# Mutations in a minibinder against a DUF2442 protein

The target is a DUF2442 domain-containing protein from Bacteroidota: MKVREEFVAYRTTLIGIEAAEYIGQFRIRVLFKDKTEKTVDFRPFLRQSTHPEIQKYLDEVHFRNFKVKDDNLQWGDYEMIFPISELYKGKISF

The starting design is a 64-residue minibinder: QSLKEYLKQLLEYMIEEMEKEGISPDKPVEFEFRLPNGEVVEAEVYSKSDAIQVIGYIFFKLSQ

Predicted starting complex, target first:
């Protein structure tokens, strides 16, 4: 599988993240720079993960401590970070 | 090696290569990574933001 095709197509329409707001229940409202808003539910991803470093984010106190940096949403120092393509779709696909 | 440490090492490597090669809208740096799960990721990176997107993709593939 090649990421290049995905990133090239995505990059030509690349819309960074302008802001993000926690709205409870492991959902985050993401505002993209093109003014699109998406509410993303992270529970399916978190419940499915077997990585201890990720599972700690099932604790809402840890989960809500995200930030927007370098036009992307992230937790910790790269402990958890998602492709903007998944966030822009409004759901985390497996 | 933890997933976080792996991703940070990849990001640092990409940033060092981009600084060495020089990047611009018309001159990307190309990367090829063989992931621990056996997948190969090929990416053209035009900026630090692109490199971070590659890291996000790799995180997503390895966290499942």
């Amino acid at each position: 599988m090649k990421v290049r095709e995905e990133f090239v197509a995505y990059r030509t329409t690349l819309i960074g993240i302008e802001a993000a707001e926690y709205i409870g229940q492991f959902r985050i409202r993401v505002l993209f720079k093109d003014k699109t808003e998406k509410t993303v539910d992270f529970r399916p991803f978190l419940r499915q993960s077997t990585h201890p470093e990720i599972q700690k984010y099932l604790d809402e106190v840890h989960f809500r401590n995200f930030k927007v940096k370098d036009d992307n949403l992230q937790w910790g120092d790269y402990e958890m970070i998602f492709p903007i393509s998944e966030l822009y779709k409004g759901k985390i696909s497996f | 090696q933890s997933l976080k440490e792996y991703l940070k090492q990849l990001l640092e490597y990409m940033i060092e290569e981009m600084e060495k090669e020089g990047i611009s809208p018309d001159k990307p740096v190309e990367f090829e990574f063989r992931l621990p799960n056996g997948e190969v990721v090929e990416a053209e990176v035009y900026s630090k933001s692109d490199a971070i997107q590659v890291i996000g993709y790799i995180f997503f593939k390895l966290s499942q």

The binder's second helix sets Phe59 and Phe60 against a largely hydrophobic target surface around Phe45 and Met80 to Pro83. Its first helix meets the target's acidic loop at Asp77 to Glu79, and its second strand runs beside the target's N-terminal segment. All structures are computer models, and all effects on binding are predicted from them rather than measured.

Each trial mutates the working design, the best binder so far.

## Trial 1: F59H

F59H is predicted to be damaging. Binder Phe59 nestles among target Phe45, Ile54, Met80, Ile81 and Phe82, whereas the histidine variant cannot be placed reliably. A more polar ring probably suits this pocket poorly.

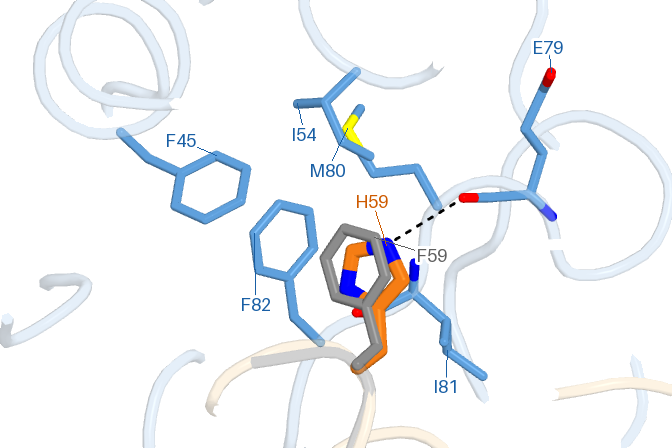
F59H is shown with the old side chain in gray, the new in orange, and target residues including Phe45, Ile54 and Phe82 in blue. Here and below, any dashes link polar atoms that lie close in one sampled model; only those that persist from model to model count as bonds in the text.

## Trial 2: E44G and F59D

Together, E44G and F59D are expected to hurt badly. Binder Glu44 originally touches target Arg4 and Phe59 fills the pocket, but the variant has no dependable binding geometry. Burying a carboxylate is probably costly, and glycine may also loosen the strand.

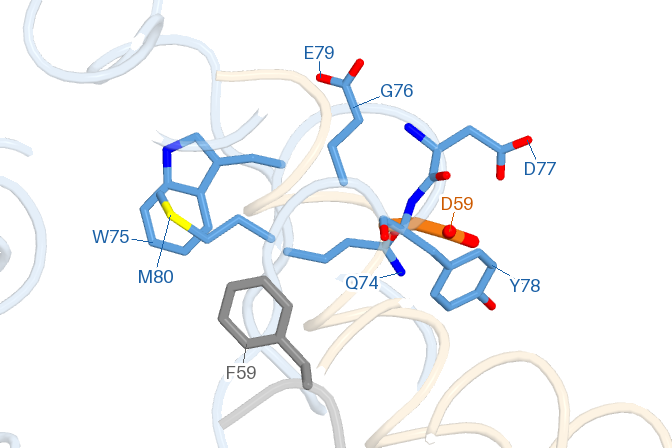
F59D is overlaid on the earlier design's pose, beside target Gln74 through Met80.

## Trial 3: I52F

I52F is expected to hurt. Ile52, on the binder's second helix, lies against target Asp70. The variant's placement is uncertain, so crowding by the larger ring is only a possible explanation.

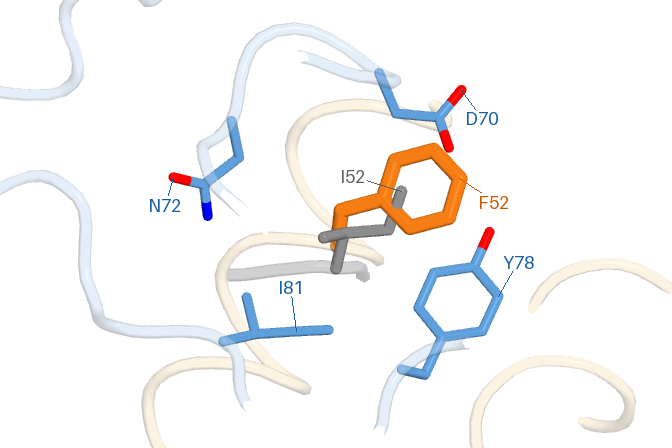
I52F is shown with target Asp70, Asn72, Tyr78 and Ile81.

## Trial 4: S2I and K48R

S2I with K48R is predicted to be tolerated, without gain. Binder position 2 gives up a marginal contact with target Glu53, while arginine preserves lysine's salt bridge to target Asp70. The starting sequence remains the working design.

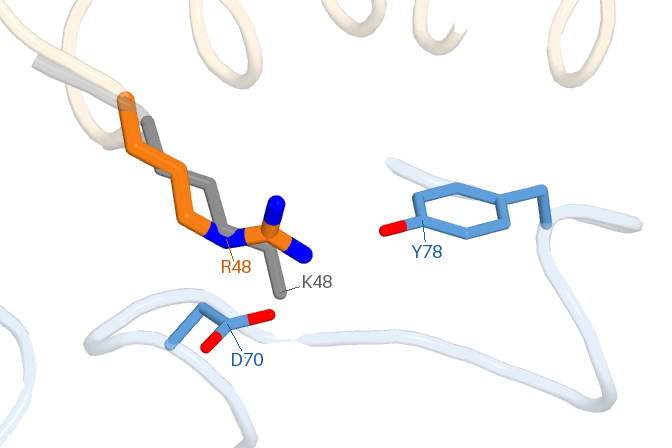
K48R is shown with target Asp70 and Tyr78.

## Trial 5: K4S

K4S is predicted to be highly advantageous and is carried forward. On the binder's first helix, Lys4 rests against target Asp77 and Glu79. Serine keeps the Glu79 contact and hydrogen-bonds to target Glu53 through both backbone and side chain. A short hydroxyl-bearing residue seems to fit this acidic spot better than a long, flexible cation.

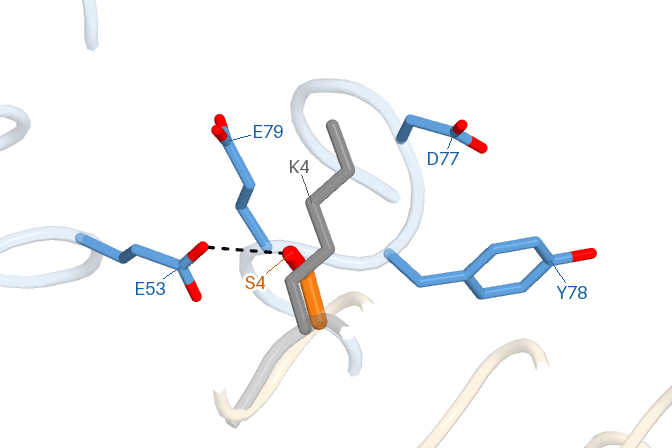
K4S is shown with target Glu53, Asp77, Tyr78 and Glu79.

## Trial 6: E42Q

E42Q is expected to be neutral and is not kept. On the binder's second strand, Glu42 now forms a salt bridge with target Arg4, while glutamine only grazes target Phe7, Val8 and Ala9. That charge pair appears dispensable.

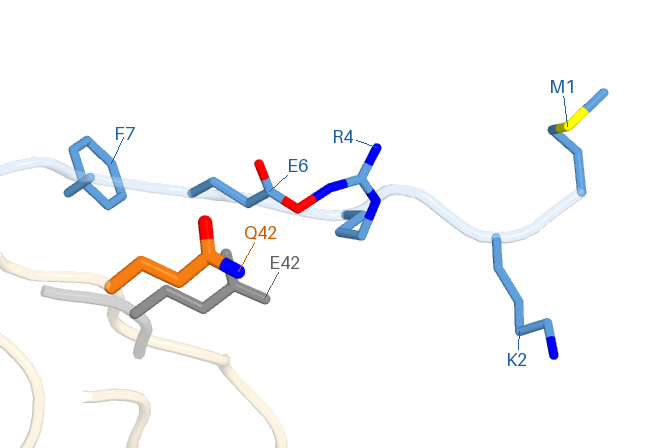
E42Q is shown with target residues including Lys2, Arg4 and Phe7.

## Trial 7: Y46F

Y46F is predicted to be tolerated but offers no benefit. Either ring in this binder loop leans on target Arg11, suggesting that the hydroxyl adds little.

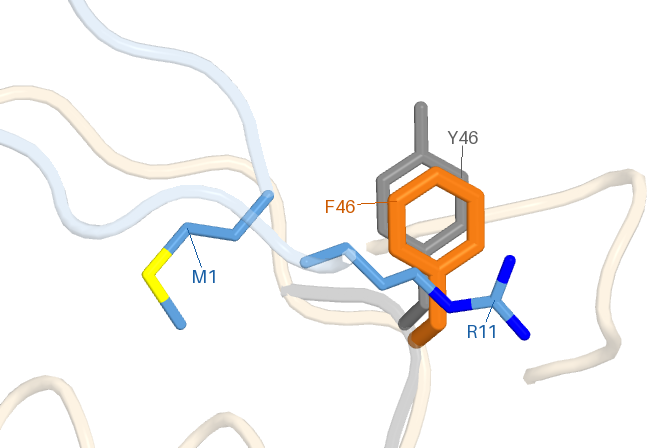
Y46F is shown with target Met1 and Arg11.

## Trial 8: S49R and F59R

Combining S49R and F59R is predicted to be severely damaging. Beforehand, binder Ser49 skims target Asp71 and Phe59 occupies the hydrophobic pocket; afterwards, no convincing complex emerges. A charge in the pocket is again a likely cause, though Arg49 may contribute.

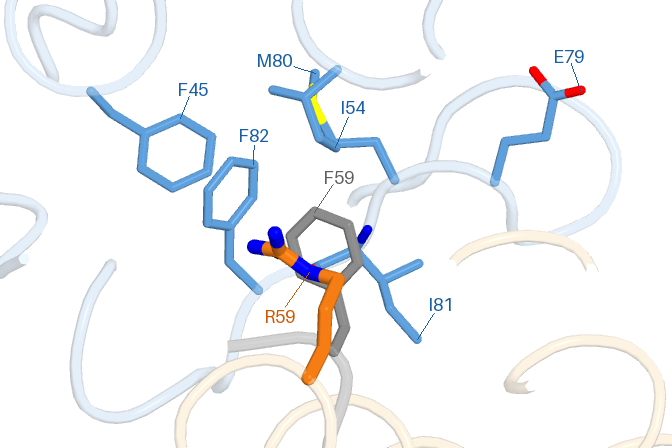
F59R is shown with target Phe45, Ile54 and Glu79 through Phe82.

## Trial 9: Y46R and I55V

Y46R and I55V together are expected to make little difference, and neither is kept. Binder position 46 trades contact with target Arg11 for a hydrogen bond to Thr12, while binder Val55 just reaches target Ile81. The binder shifts and gains a backbone hydrogen bond to target Glu6, but its own Glu39 approaches that same acid, possibly offsetting the gain.

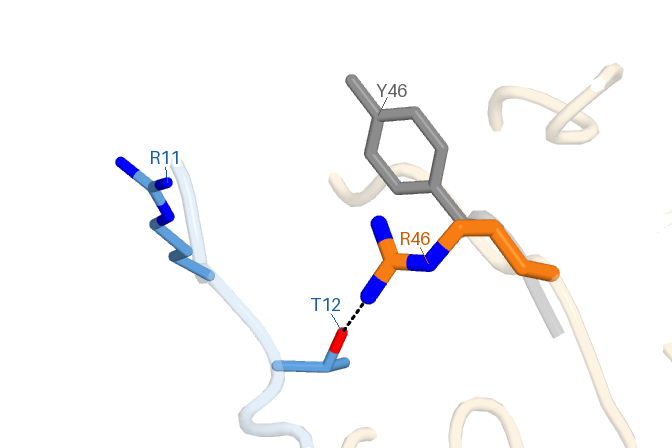
Y46R is shown with target Arg11 and Thr12.

## Trial 10: L62T

The predicted effect of L62T is neutral, so leucine stays. Both binder residues hydrogen-bond to target His51 through the backbone, which may explain why the side chain matters little.

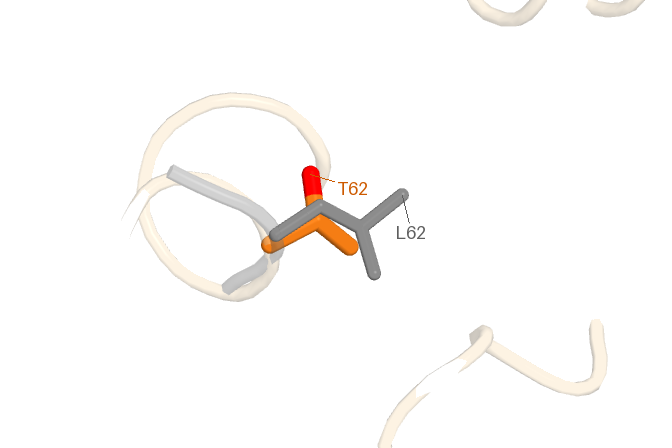
L62T is shown with no target residue near enough to draw.

## Trial 11: S4K and S63A

S4K with S63A is expected to hurt. Binder Lys4 reaches target Gly76 through Glu79 and keeps the backbone bond to target Glu53, but serine's side-chain bond disappears. Binder Ala63 retains contact with target Phe45 and adds target Phe94 and Ser49. Given trial 5, the reversion to lysine is the likelier cause.

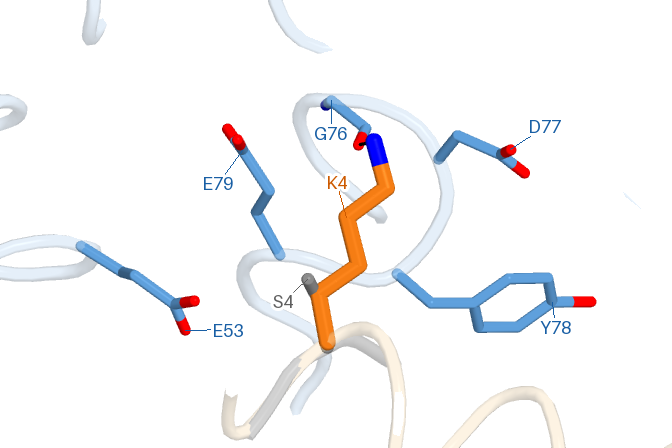
S4K is shown with target Glu53 and Gly76 through Glu79.

## Trial 12: S4R and L62I

The pair S4R and L62I is predicted to be damaging. Binder Arg4 gains a salt bridge to target Asp77 but forfeits serine's bonds to target Glu53, while Ile62 preserves the backbone bond to target His51. Complementary charge apparently cannot replace serine's fit, although the two mutations are not separated.

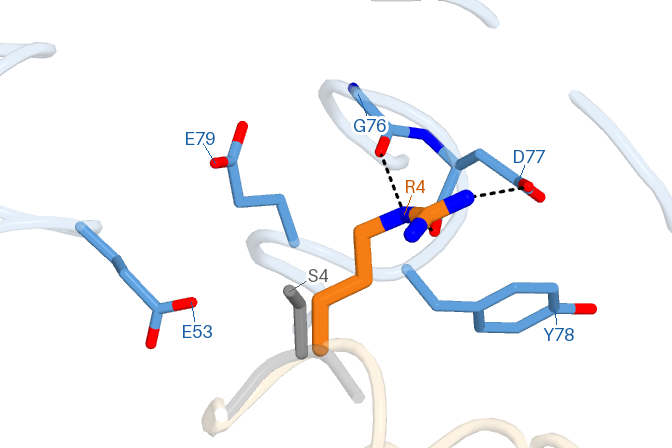
S4R is shown with target residues including Glu53, Asp77 and Glu79.

## Trial 13: S4A and K8Q

Making S4A and K8Q together is expected to hurt. Binder Ala4 lacks the hydroxyl that bonds to target Glu53, and Gln8 replaces a salt bridge to target Asp77 with a hydrogen bond to its backbone. Binder Ser2 also loses its bond to Glu53. Any of these losses could matter.

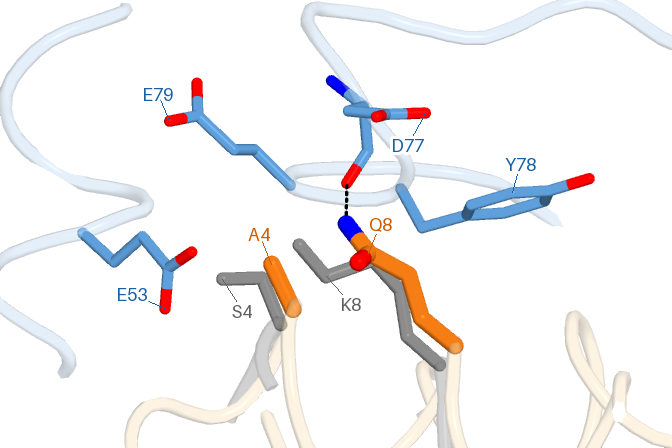
S4A and K8Q are shown with target Glu53 and Asp77 through Glu79.

## Trial 14: E44Y

E44Y is predicted to be tolerated, leaving the working design unchanged. Binder Glu44's salt bridge with target Arg4 gives way to a faint contact with target Glu6. Charge pairing along this strand again seems unimportant.

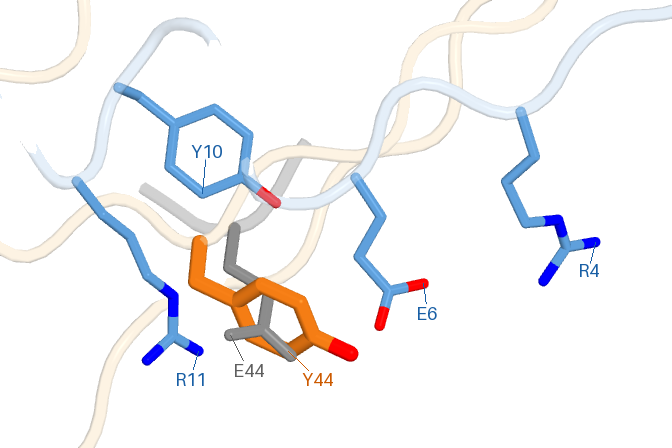
E44Y is shown with target Arg4, Glu6, Tyr10 and Arg11.

## Trial 15: I55V and F60W

I55V with F60W is expected neither to help nor to hurt, and is set aside. Like phenylalanine, binder Trp60 covers target Phe45, Pro83, Glu86, Ile92 and Ser93, though it exchanges Phe94 for Phe82. Binder Val55 remains peripheral. This surface appears to accommodate either aromatic residue.

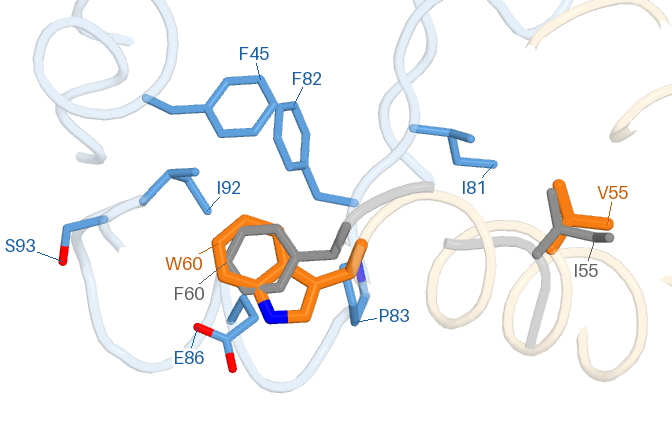
F60W and I55V are shown with target residues including Phe45, Ile81, Pro83 and Ile92.

## Trial 16: I52V and Y57M

I52V and Y57M together are predicted to be advantageous, and both enter the working design. Binder Val52 stays against target Asp70 but no longer reaches Tyr78. Binder Met57 meets target Pro83, whereas tyrosine lay against target Val3 and Phe7, and binder Ser49 settles against target Asp71. Slimmer side chains may seat the helix better, but neither mutation can be credited alone.

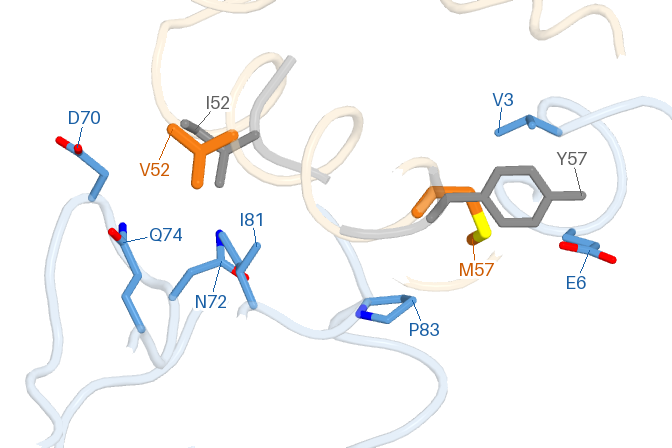
I52V and Y57M are shown with target residues including Val3, Asp70 and Pro83.

## Trial 17: Q53N and I55V

Q53N with I55V is expected to help, and both are carried forward. Binder Gln53 touches target Ile84 in the working design; asparagine also hydrogen-bonds to that residue's backbone and reaches target Leu14 as the binder shifts. Position 55 only brushes target Tyr78 and Ile81, before and after. The contacts point toward Asn53, though no trial isolates it.

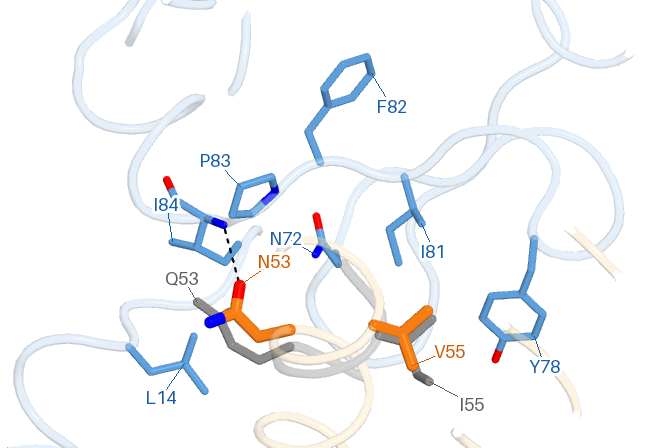
Q53N and I55V are shown with target residues including Leu14, Ile81 and Ile84.

## Trial 18: N53F and F59W

N53F combined with F59W is expected to hurt greatly. Binder Phe53 adds hydrophobic contacts but loses the hydrogen bond to target Ile84. Trp59 keeps the pocket contacts and bonds to the backbone of target Glu79. However, the binder moves, detaching its Leu62 from target His51 and its Ser63 from target Phe45. The added bulk may unseat the helix.

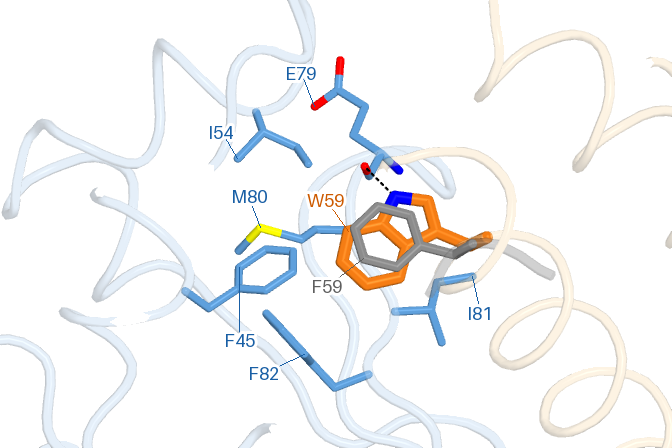
F59W is shown with target Phe45, Ile54 and Glu79 through Phe82.

## Trial 19: D26V and V52R

D26V with V52R is predicted to be strongly damaging. Binder loop position 26 makes no consistent target contact in either form. Binder Arg52 keeps contact with target Asp70 and adds Tyr78 and Ile81, but it approaches the target's positively charged Lys69. The binder shifts, and its Lys48 loses the salt bridge to Asp70. Crowding and repulsion are plausible causes, although an effect of Val26 cannot be excluded.

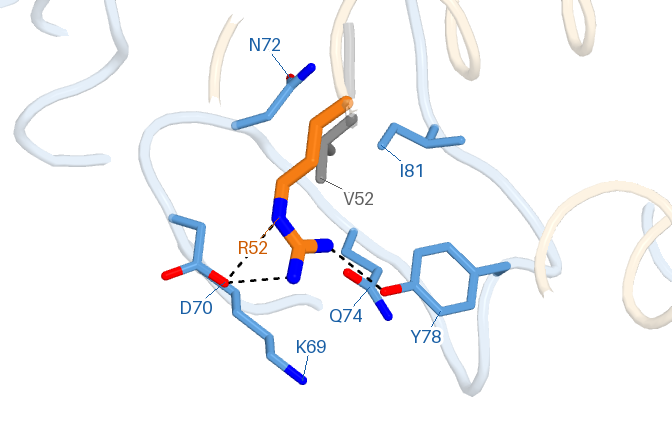
V52R is shown with target residues including Lys69, Asp70, Tyr78 and Ile81.

## Final design: K4S, I52V, Q53N, I55V and Y57M

The best design comes from trial 17 and is predicted to bind far better than the start: QSLSEYLKQLLEYMIEEMEKEGISPDKPVEFEFRLPNGEVVEAEVYSKSDAVNVVGMIFFKLSQ

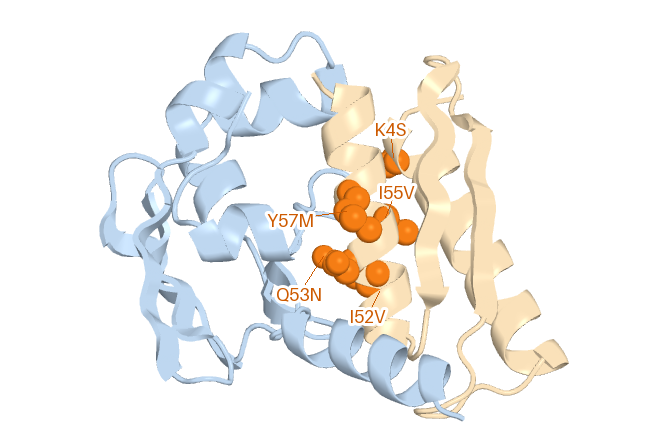
The final complex is shown with the target in pale blue, the binder in pale orange, and side chains that differ from the start as orange spheres.

## What this target wants from a binder

The predictions favor an aromatic anchor on the binder's second helix. Phe59 fills the pocket around target Phe45, Ile54 and Phe82, and Phe60 covers the adjoining surface, where tryptophan also appears acceptable. Along the same helix, the favored combination is modest in size: valine at 52 and 55, Asn53 bonding to the backbone of target Ile84, and Met57 against target Pro83.

Around this core, the models favor specific polar partners: binder Ser4 for target Glu53, Lys8 for target Asp77, and lysine or arginine at 48 for target Asp70. Binder positions 42, 44, 46 and 62 appear more permissive.

The predictions argue against polar or charged residues at binder position 59, bulky ones at 52, and long cations at 4. Enlarging 53 and 59 together is also disfavored, even though it adds contacts at both positions.